Binder design against an ArsR family transcriptional regulator from Microbacteriaceae

Target: MAALSQRLAAIASPQRMRIIAELMTGETHVSELARRVGMSRALLYMHLTKLQEAGFIHGHLALSEDGKALKLFELSDFSITITPASIAAALPEENEQ

Starting nanobody, numbered sequentially: DVQLVESGGGLVQPGGSLRLSCAASGDVSSDDTMGWYRQAPGKQRELVATIMGPTLPLYADSVKGRFTISRDNAKNTVYLQMNSLRPEDTAVYYCNAELDDMDEEDEEYWGQGTLVTVSS

The predicted pose of the binder on its target:
């Protein structure tokens, strides 16, 4: 349950939901993403960390036309179906005693 | 002001390992971005690895799985562990810091570079 709970907690934030929505258009440079969602870089990095740890996004490096490094983020492939059955199936081990 | 001092470069055989260090002085915080670039003779400088804030790393495809960036915030130091080195990793490696500015371009600072040579 902790992994499913962590994943659900990661998207139970309007700000992180907005980040996901902005990334639907494709991979986006971190500076542009911060501008589009109206966040400081430090705040955005905290949200991106939570989303990446939960498996919703990943980052990679690319080159611009000018040869500068671009720090790009994009959605990971995910689909979560929430039903009583899927929740029960996700209850393997919260902690060991 | 920020000053960056790299160390740990040297000559190593293919398949070997090196660990680069970059000590930062001045107003670099754990929320800033630090990273490593490299430049081989006759080539453009390229970003090798970066760590954004305290926990968010990115790597160039050419080094994924072989290089690991880490950060010791207590020492204000970033590290690059380079394993399974290849001759094509030969380059001058530069430390970089990008200090966040909420409403403006980030301030960038560069070290002087440390040479890594991978050769038999």
């Amino acid at each position: 349950m902790a992994a499913l709970s962590q994943r659900l907690a990661a998207i139970a934030s309007p700000q992180r939901m907005r980040i996901i929505a902005e990334l639907m258009t494709g991979e986006t440079h971190v500076s542009e993403l911060a501008r589009r969602v109206g966040m400081s870089r430090a705040l955005l990095y905290m949200h991106l960390t939570k989303l990446q740890e939960a498996g919703f996004i990943h980052g990679h490096l690319a080159l611009s036309e000018d040869g500068k490094a671009l720090k790009l983020f994009e959605l990971s492939d995910f689909s979560i179906t929430i039903t009583p059955a899927s929740i029960a199936a996700a209850l393997p081990e919260e902690n060991e005693q | 002001d920020v000053q960056l001092v790299e160390s740990g470069g040297g000559l190593v055989q293919p398949g070997g390992s090196l660990r680069l260090s970059c000590a930062a002085s001045g107003d670099v915080s754990s929320d800033d971005t630090m990273g490593w670039y490299r430049q081989a003779p006759g080539k453009q400088r390229e970003l090798v690895a970066t760590i954004m804030g305290p926990t968010l790393p990115l790597y160039a495809d050419s080094v994924k799985g072989r290089f690991t960036i880490s950060r010791d915030n207590a020492k204000n130091t970033v590290y690059l562990q380079m394993n399974s080195l290849r001759p094509e990793d030969t380059a001058v490696y530069y430390c970089n810091a990008e200090l966040d500015d909420m409403d403006e371009e980030d301030e960038e600072y560069w070290g002087q570079g440390t040479l890594v040579t991978v050769s038999s």

All structures and outcomes here are model predictions, untested in the lab.

1. E104G versus the starting design, our first reference: the two are predicted to bind about the same. E104, in CDR3, has no lasting contact with the target, and the glycine only grazes target R41. Binder L58 also loses touch with target H60. The glutamate seems to contribute little, and the swap is not kept.

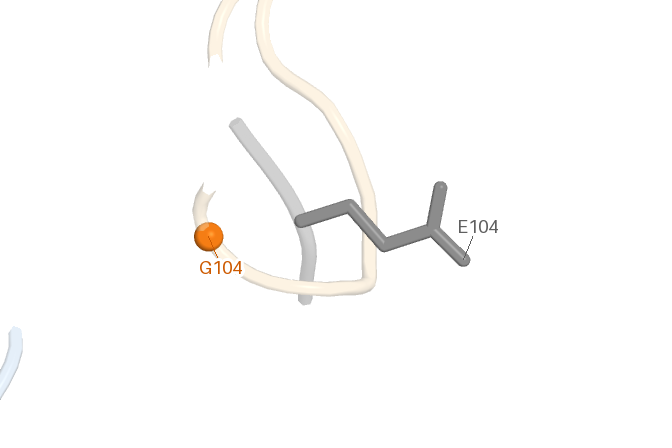
E104G, with no target residue near enough to draw; close-ups show old side chains in gray, new ones in orange and target residues in blue. Throughout, dashed lines are the polar contacts of just the one model drawn; some don't hold up in repeat predictions, and the text doesn't count them.

2. There is reason to expect that T50N weakens binding. T50, in CDR2, rests against target K71, and with asparagine the model cannot place the binder reliably. Lysine has a long hydrocarbon stem below its charge, and a polar amide may cover that stem less well than threonine with its methyl group.

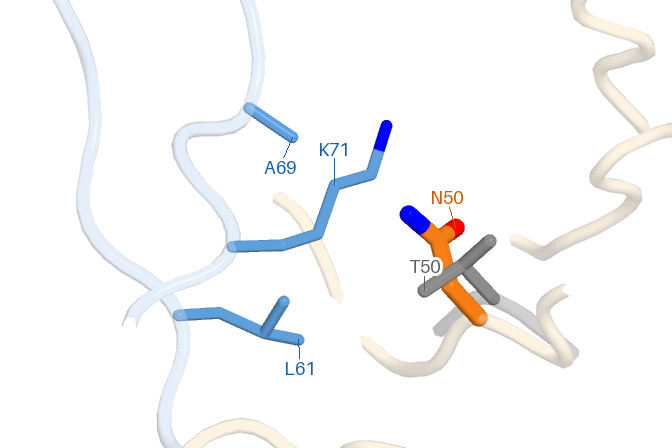
T50N with target L61, A69 and K71.

3. Predicted affinity following T50Y/D100E turns out higher, and this becomes the reference. Y50 keeps the contact with target K71 and also reaches L61 and A69, a strand surface well suited to a flat ring. In CDR3, E100 lies against target R41 and forms a salt bridge with it, as D100 did. Binder Y37 gains hydrogen bonds to the backbone of target G67 and A69, and framework L47 picks up target A62, while binder L58 loses H60. The tyrosine is the tempting explanation, but this step does not separate the swaps.

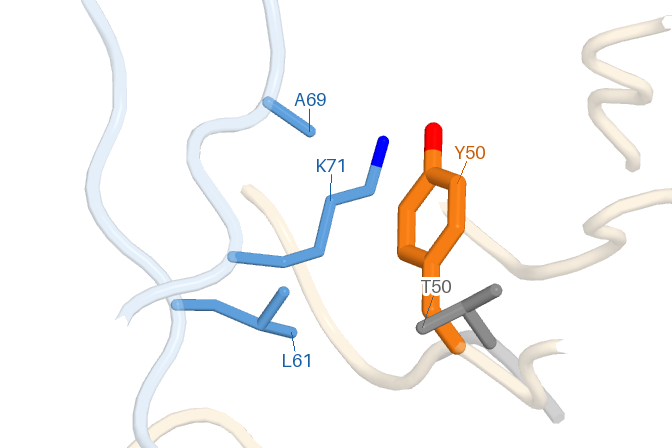
T50Y with target L61, A69 and K71.

4. By the model's reckoning, L56R is a much weaker binder than the reference. L56, in CDR2, nestles among target Y45, L48, T49 and F73, where helix meets strand. The variant has no dependable placement. Arginine probably brings too much length and charge into this largely hydrophobic spot.

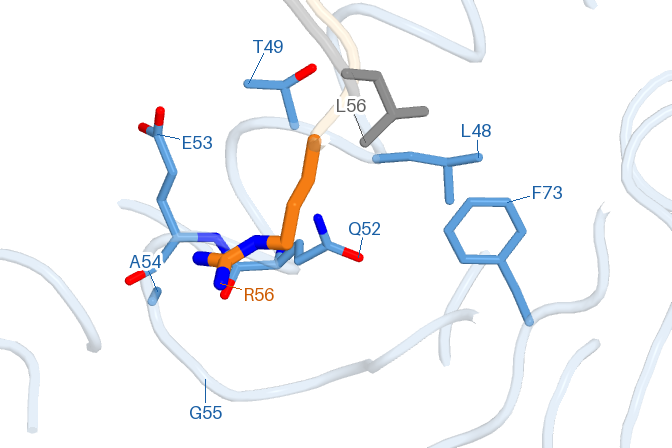
L56R laid onto the earlier design's pose, with target residues including L48, T49, Q52 and F73.

5. Benchmarked against the reference, Y50S/P57Y ranks far lower for predicted binding. Serine removes the ring covering target L61, A69 and K71. P57, also in CDR2, hydrogen-bonds to target Q52 through its backbone, and tyrosine adds considerable bulk there. The binding mode becomes uncertain, and either swap could be responsible.

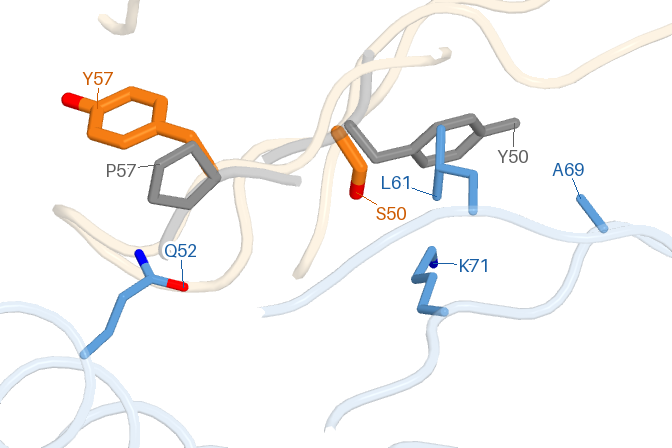
Y50S/P57Y with target Q52, L61, A69 and K71.

6. So, T55P/L58I versus the reference: the variant is predicted to bind far more weakly, with no convincing docked structure. In CDR2, T55 hydrogen-bonds to target T49, and L58 lies across target G59, L61, K71 and F73. Proline removes the hydroxyl and constrains the loop, while isoleucine branches closer to the backbone than leucine. Either might spoil the fit.

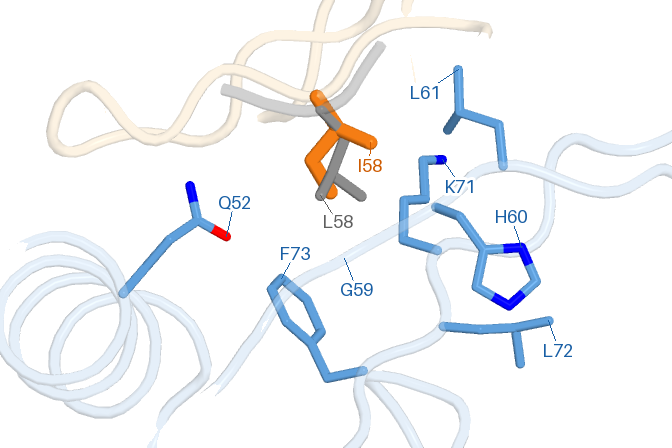
L58I with target residues including G59, L61, K71 and F73.

7. M52W can be expected to weaken binding greatly. The flexible methionine of CDR2 fits between target Y45, K71 and F73, and with tryptophan the model finds no arrangement it trusts. A rigid double ring is probably too large for that space, even though it is hydrophobic.

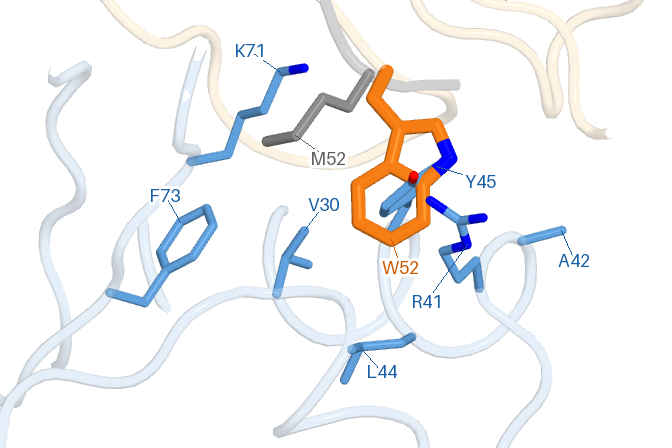
M52W laid onto the earlier design's pose, with target residues including Y45, K71 and F73.

8. After E98W/E100Q, computed affinity is far lower, and the complex is poorly defined. These CDR3 glutamates form salt bridges, E98 with target K71 and E100 with target R41. Neither replacement is charged, and tryptophan also adds bulk. Lost charge pairing is a plausible cause, but we cannot tell which position matters more.

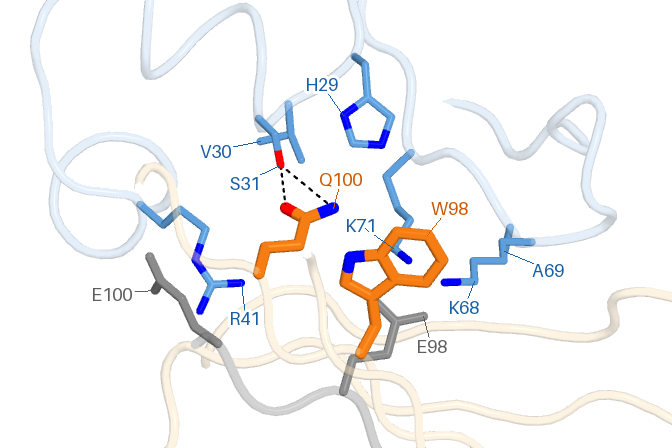
E98W/E100Q with target residues including R41, K68 and K71.

9. The model rates L56I/Y59W a far weaker binder than the reference and cannot settle on how it docks. Isoleucine keeps position 56 hydrophobic but changes the shape offered to target Y45, L48, T49 and F73. Binder Y59, in CDR2, only brushes target H60 and L61, though a larger ring could disturb its neighbors. The blame could lie with either.

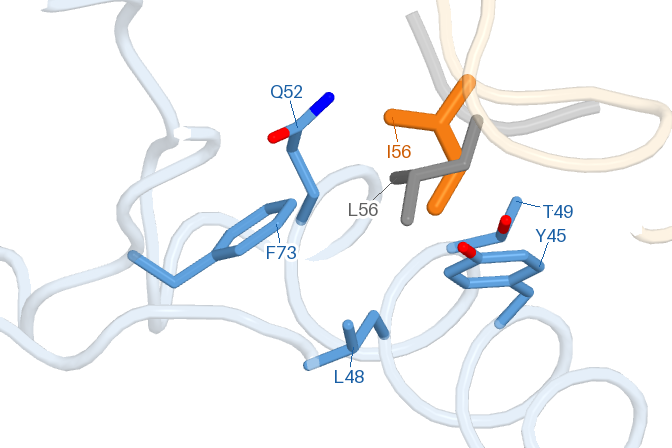
L56I with target Y45, L48, T49, Q52 and F73.

10. Set against the reference, Y50W ranks far lower for predicted binding. Tyrosine's contacts with target L61, A69 and K71 give way to an unreliable placement. Since this swap stands alone, being aromatic is evidently not enough here: tryptophan may be too wide, and it lacks the hydroxyl.

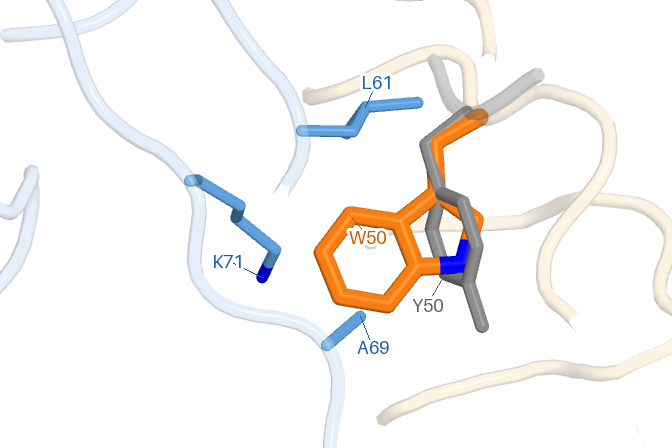
Y50W with target L61, A69 and K71.

11. L56M/Y59F versus the reference: the prediction is much weaker binding, with no trustworthy complex. Both swaps look mild. Methionine replaces the branched leucine beside target L48 and F73 with a longer, floppier chain, and phenylalanine removes a hydroxyl at the interface's edge. Leucine's shape may matter, but as in step 9, binder position 59 changes too.

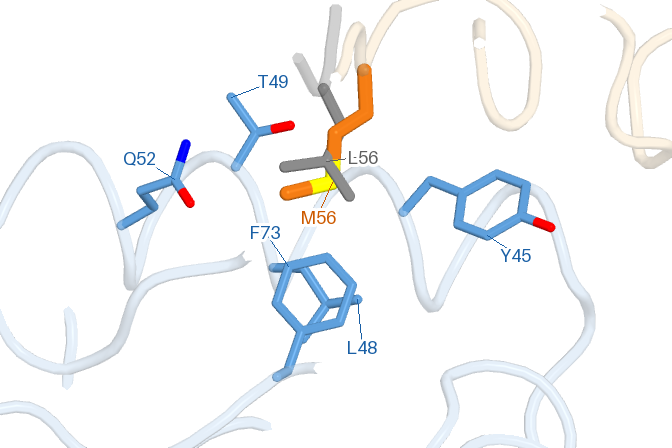
L56M with target Y45, L48, T49, Q52 and F73.

12. Expect G53D/T55G to make binding much weaker. G53, in CDR2, just reaches target Y45, and aspartate adds a charged side chain where there was none. Glycine at 55 removes the side chain that hydrogen-bonds to target T49. The model loses confidence in the docking, and either swap could also reshape the turn that presents L56.

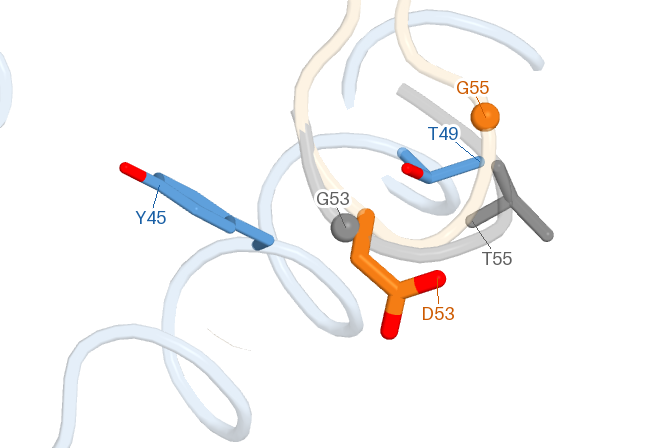
G53D/T55G with target Y45 and T49.

13. With M102E/E104G, predicted affinity comes out higher, giving a new reference. Position 102, in CDR3, makes no persistent target contact before or after. G104 now forms a backbone hydrogen bond to target R41, which E104 did not, perhaps because glycine lets the loop bend closer. Binder T33 regains a hydrogen bond to target Y45 seen in the starting design, while binder E105 loses a salt bridge with target K68. E104G alone was neutral in step 1, so the gain may depend on M102E or on the swaps from step 3.

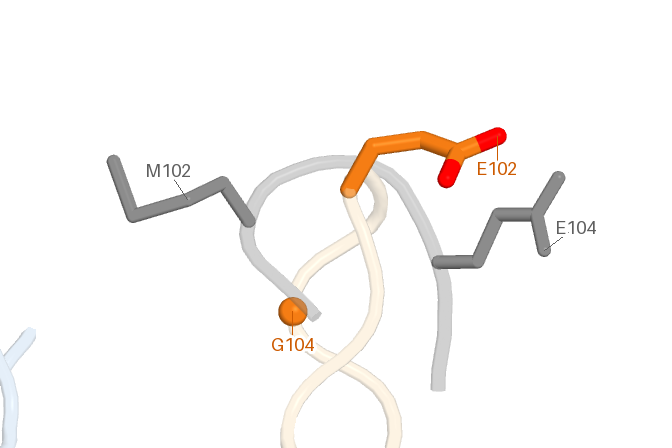
M102E/E104G, with the old binder laid onto the new pose and no target residue near enough to draw.

14. As the model sees it, T33A/Y50S is a weaker binder than the reference. In CDR1, A33 still touches target Y45 but cannot hydrogen-bond to it. S50 contacts and hydrogen-bonds to target K71, yet no longer reaches L61 or A69. Binder L47 loses target A62 and L63, and T55 loses its bond to target T49, while E100 gains one to the backbone of target R41. The new polar contacts apparently fail to repay the losses, which cannot be pinned on one swap.

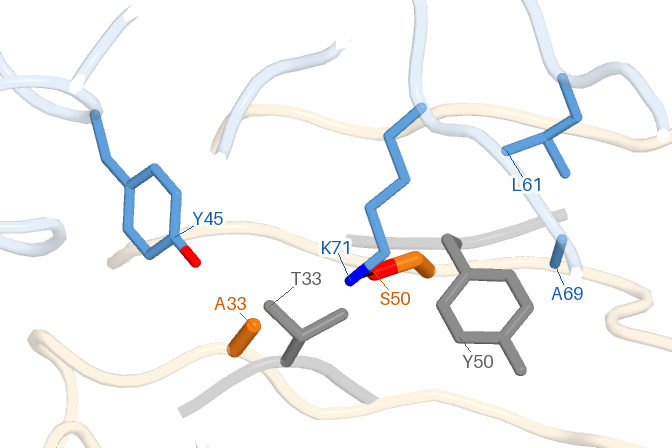
T33A/Y50S with target Y45, L61, A69 and K71.

15. Compared with the reference, D31S/L58Y ranks far lower for predicted binding, and its placement is uncertain. D31, in CDR1, sits against target A42, and serine makes it smaller and neutral. L58 covers target G59, H60, L61, K71 and F73, where tyrosine may not fit. That agrees with step 6, although neither step changes L58 alone.

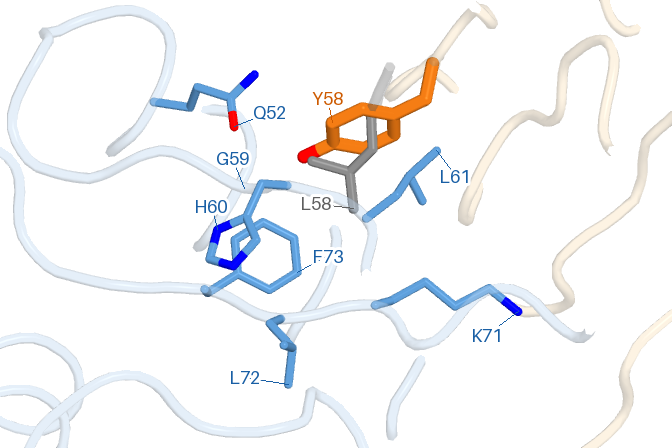
L58Y with target residues including G59, H60, L61, K71 and F73.

16. So, D31E/L56M versus the reference: the variant is predicted to bind far less tightly. E31 keeps the contact with target A42. M56 retains target L48, T49 and F73 but trades Y45 for Q52, and neighboring T55 loses its hydrogen bond to T49. Methionine seems to sit differently from leucine, consistent with step 11, though an effect of D31E cannot be excluded.

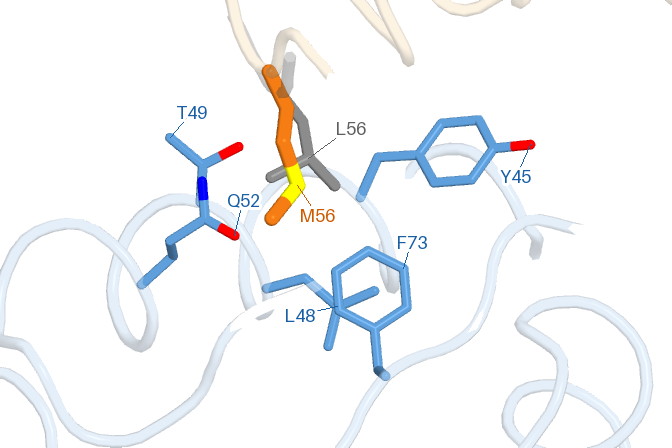
L56M with target Y45, L48, T49, Q52 and F73.

17. There is reason to expect that P57T strengthens binding, and it becomes the reference. T57 keeps proline's backbone hydrogen bond to target Q52, while binder M52 loses contact with target F73. These contacts don't explain the gain. Removing proline's constraint may let CDR2 settle more comfortably.

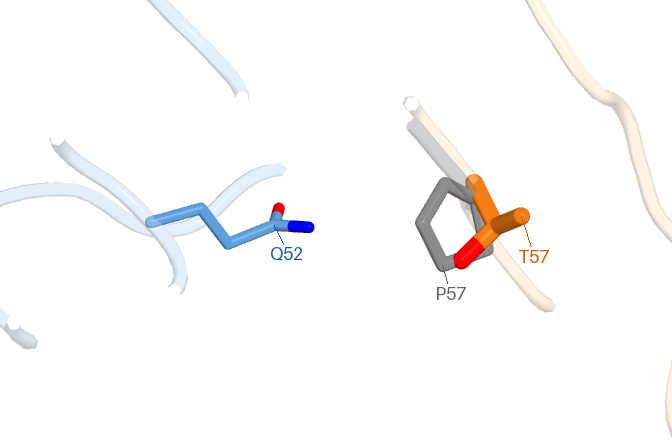
P57T with target Q52.

18. Computed affinity following E100T/E108P is about unchanged, so the reference stays. T100 still leans on target R41 but forms no salt bridge, and P108, in CDR3, loses the glutamate's faint contact with target K68. The charge at 100 therefore looks dispensable in this background, perhaps because binder D106 also pairs with R41. That hints that E98W did more of the damage in step 8.

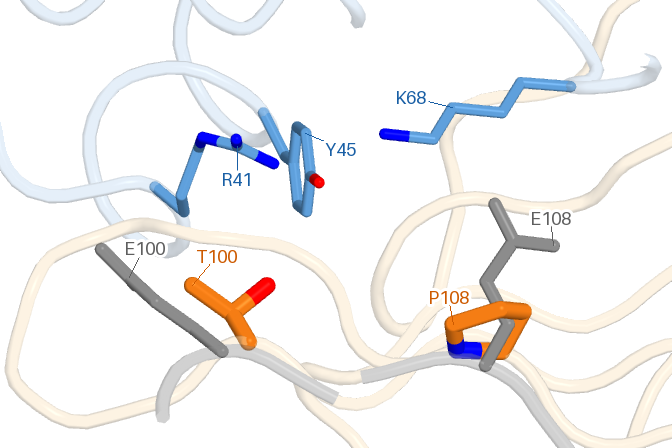
E100T/E108P with target R41, Y45 and K68.

The best design is the one from step 17, carrying T50Y/P57T/D100E/M102E/E104G. It is predicted to bind far better than the start, with a confidently modelled interface.

Final sequence: DVQLVESGGGLVQPGGSLRLSCAASGDVSSDDTMGWYRQAPGKQRELVAYIMGPTLTLYADSVKGRFTISRDNAKNTVYLQMNSLRPEDTAVYYCNAELEDEDGEDEEYWGQGTLVTVSS

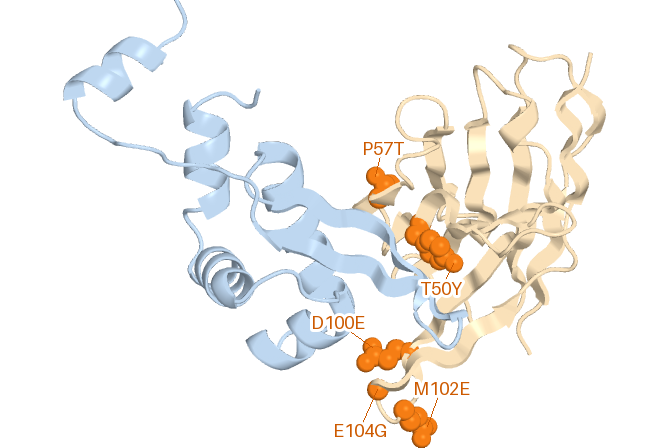
The final complex, with the target pale blue, the binder pale orange and side chains that differ from the start as orange spheres.

For this target, the predictions favor a closely fitted hydrophobic center supplied mainly by CDR2. That means tyrosine at binder position 50 over target L61, A69 and K71, helped by framework L47, and flexible methionine at 52 against target Y45 and K71. Keep leucine at 56 against target Y45, L48 and F73, and at 58 along the strands. Every variant altering either leucine is predicted to bind far more weakly, though only L56R is tested alone.

Around that center, the predictions favor threonines at 33 and 55 for hydrogen bonds to target Y45 and T49, and threonine over proline at 57, whose backbone meets target Q52. In CDR3, they favor an acid at 98 for target K71, an acid at 106 for target R41, and G104 together with E102; position 100 appears more forgiving. Avoid tryptophan at 50 or 52, asparagine at 50 and arginine at 56, and be wary of even conservative-looking swaps in the hydrophobic center.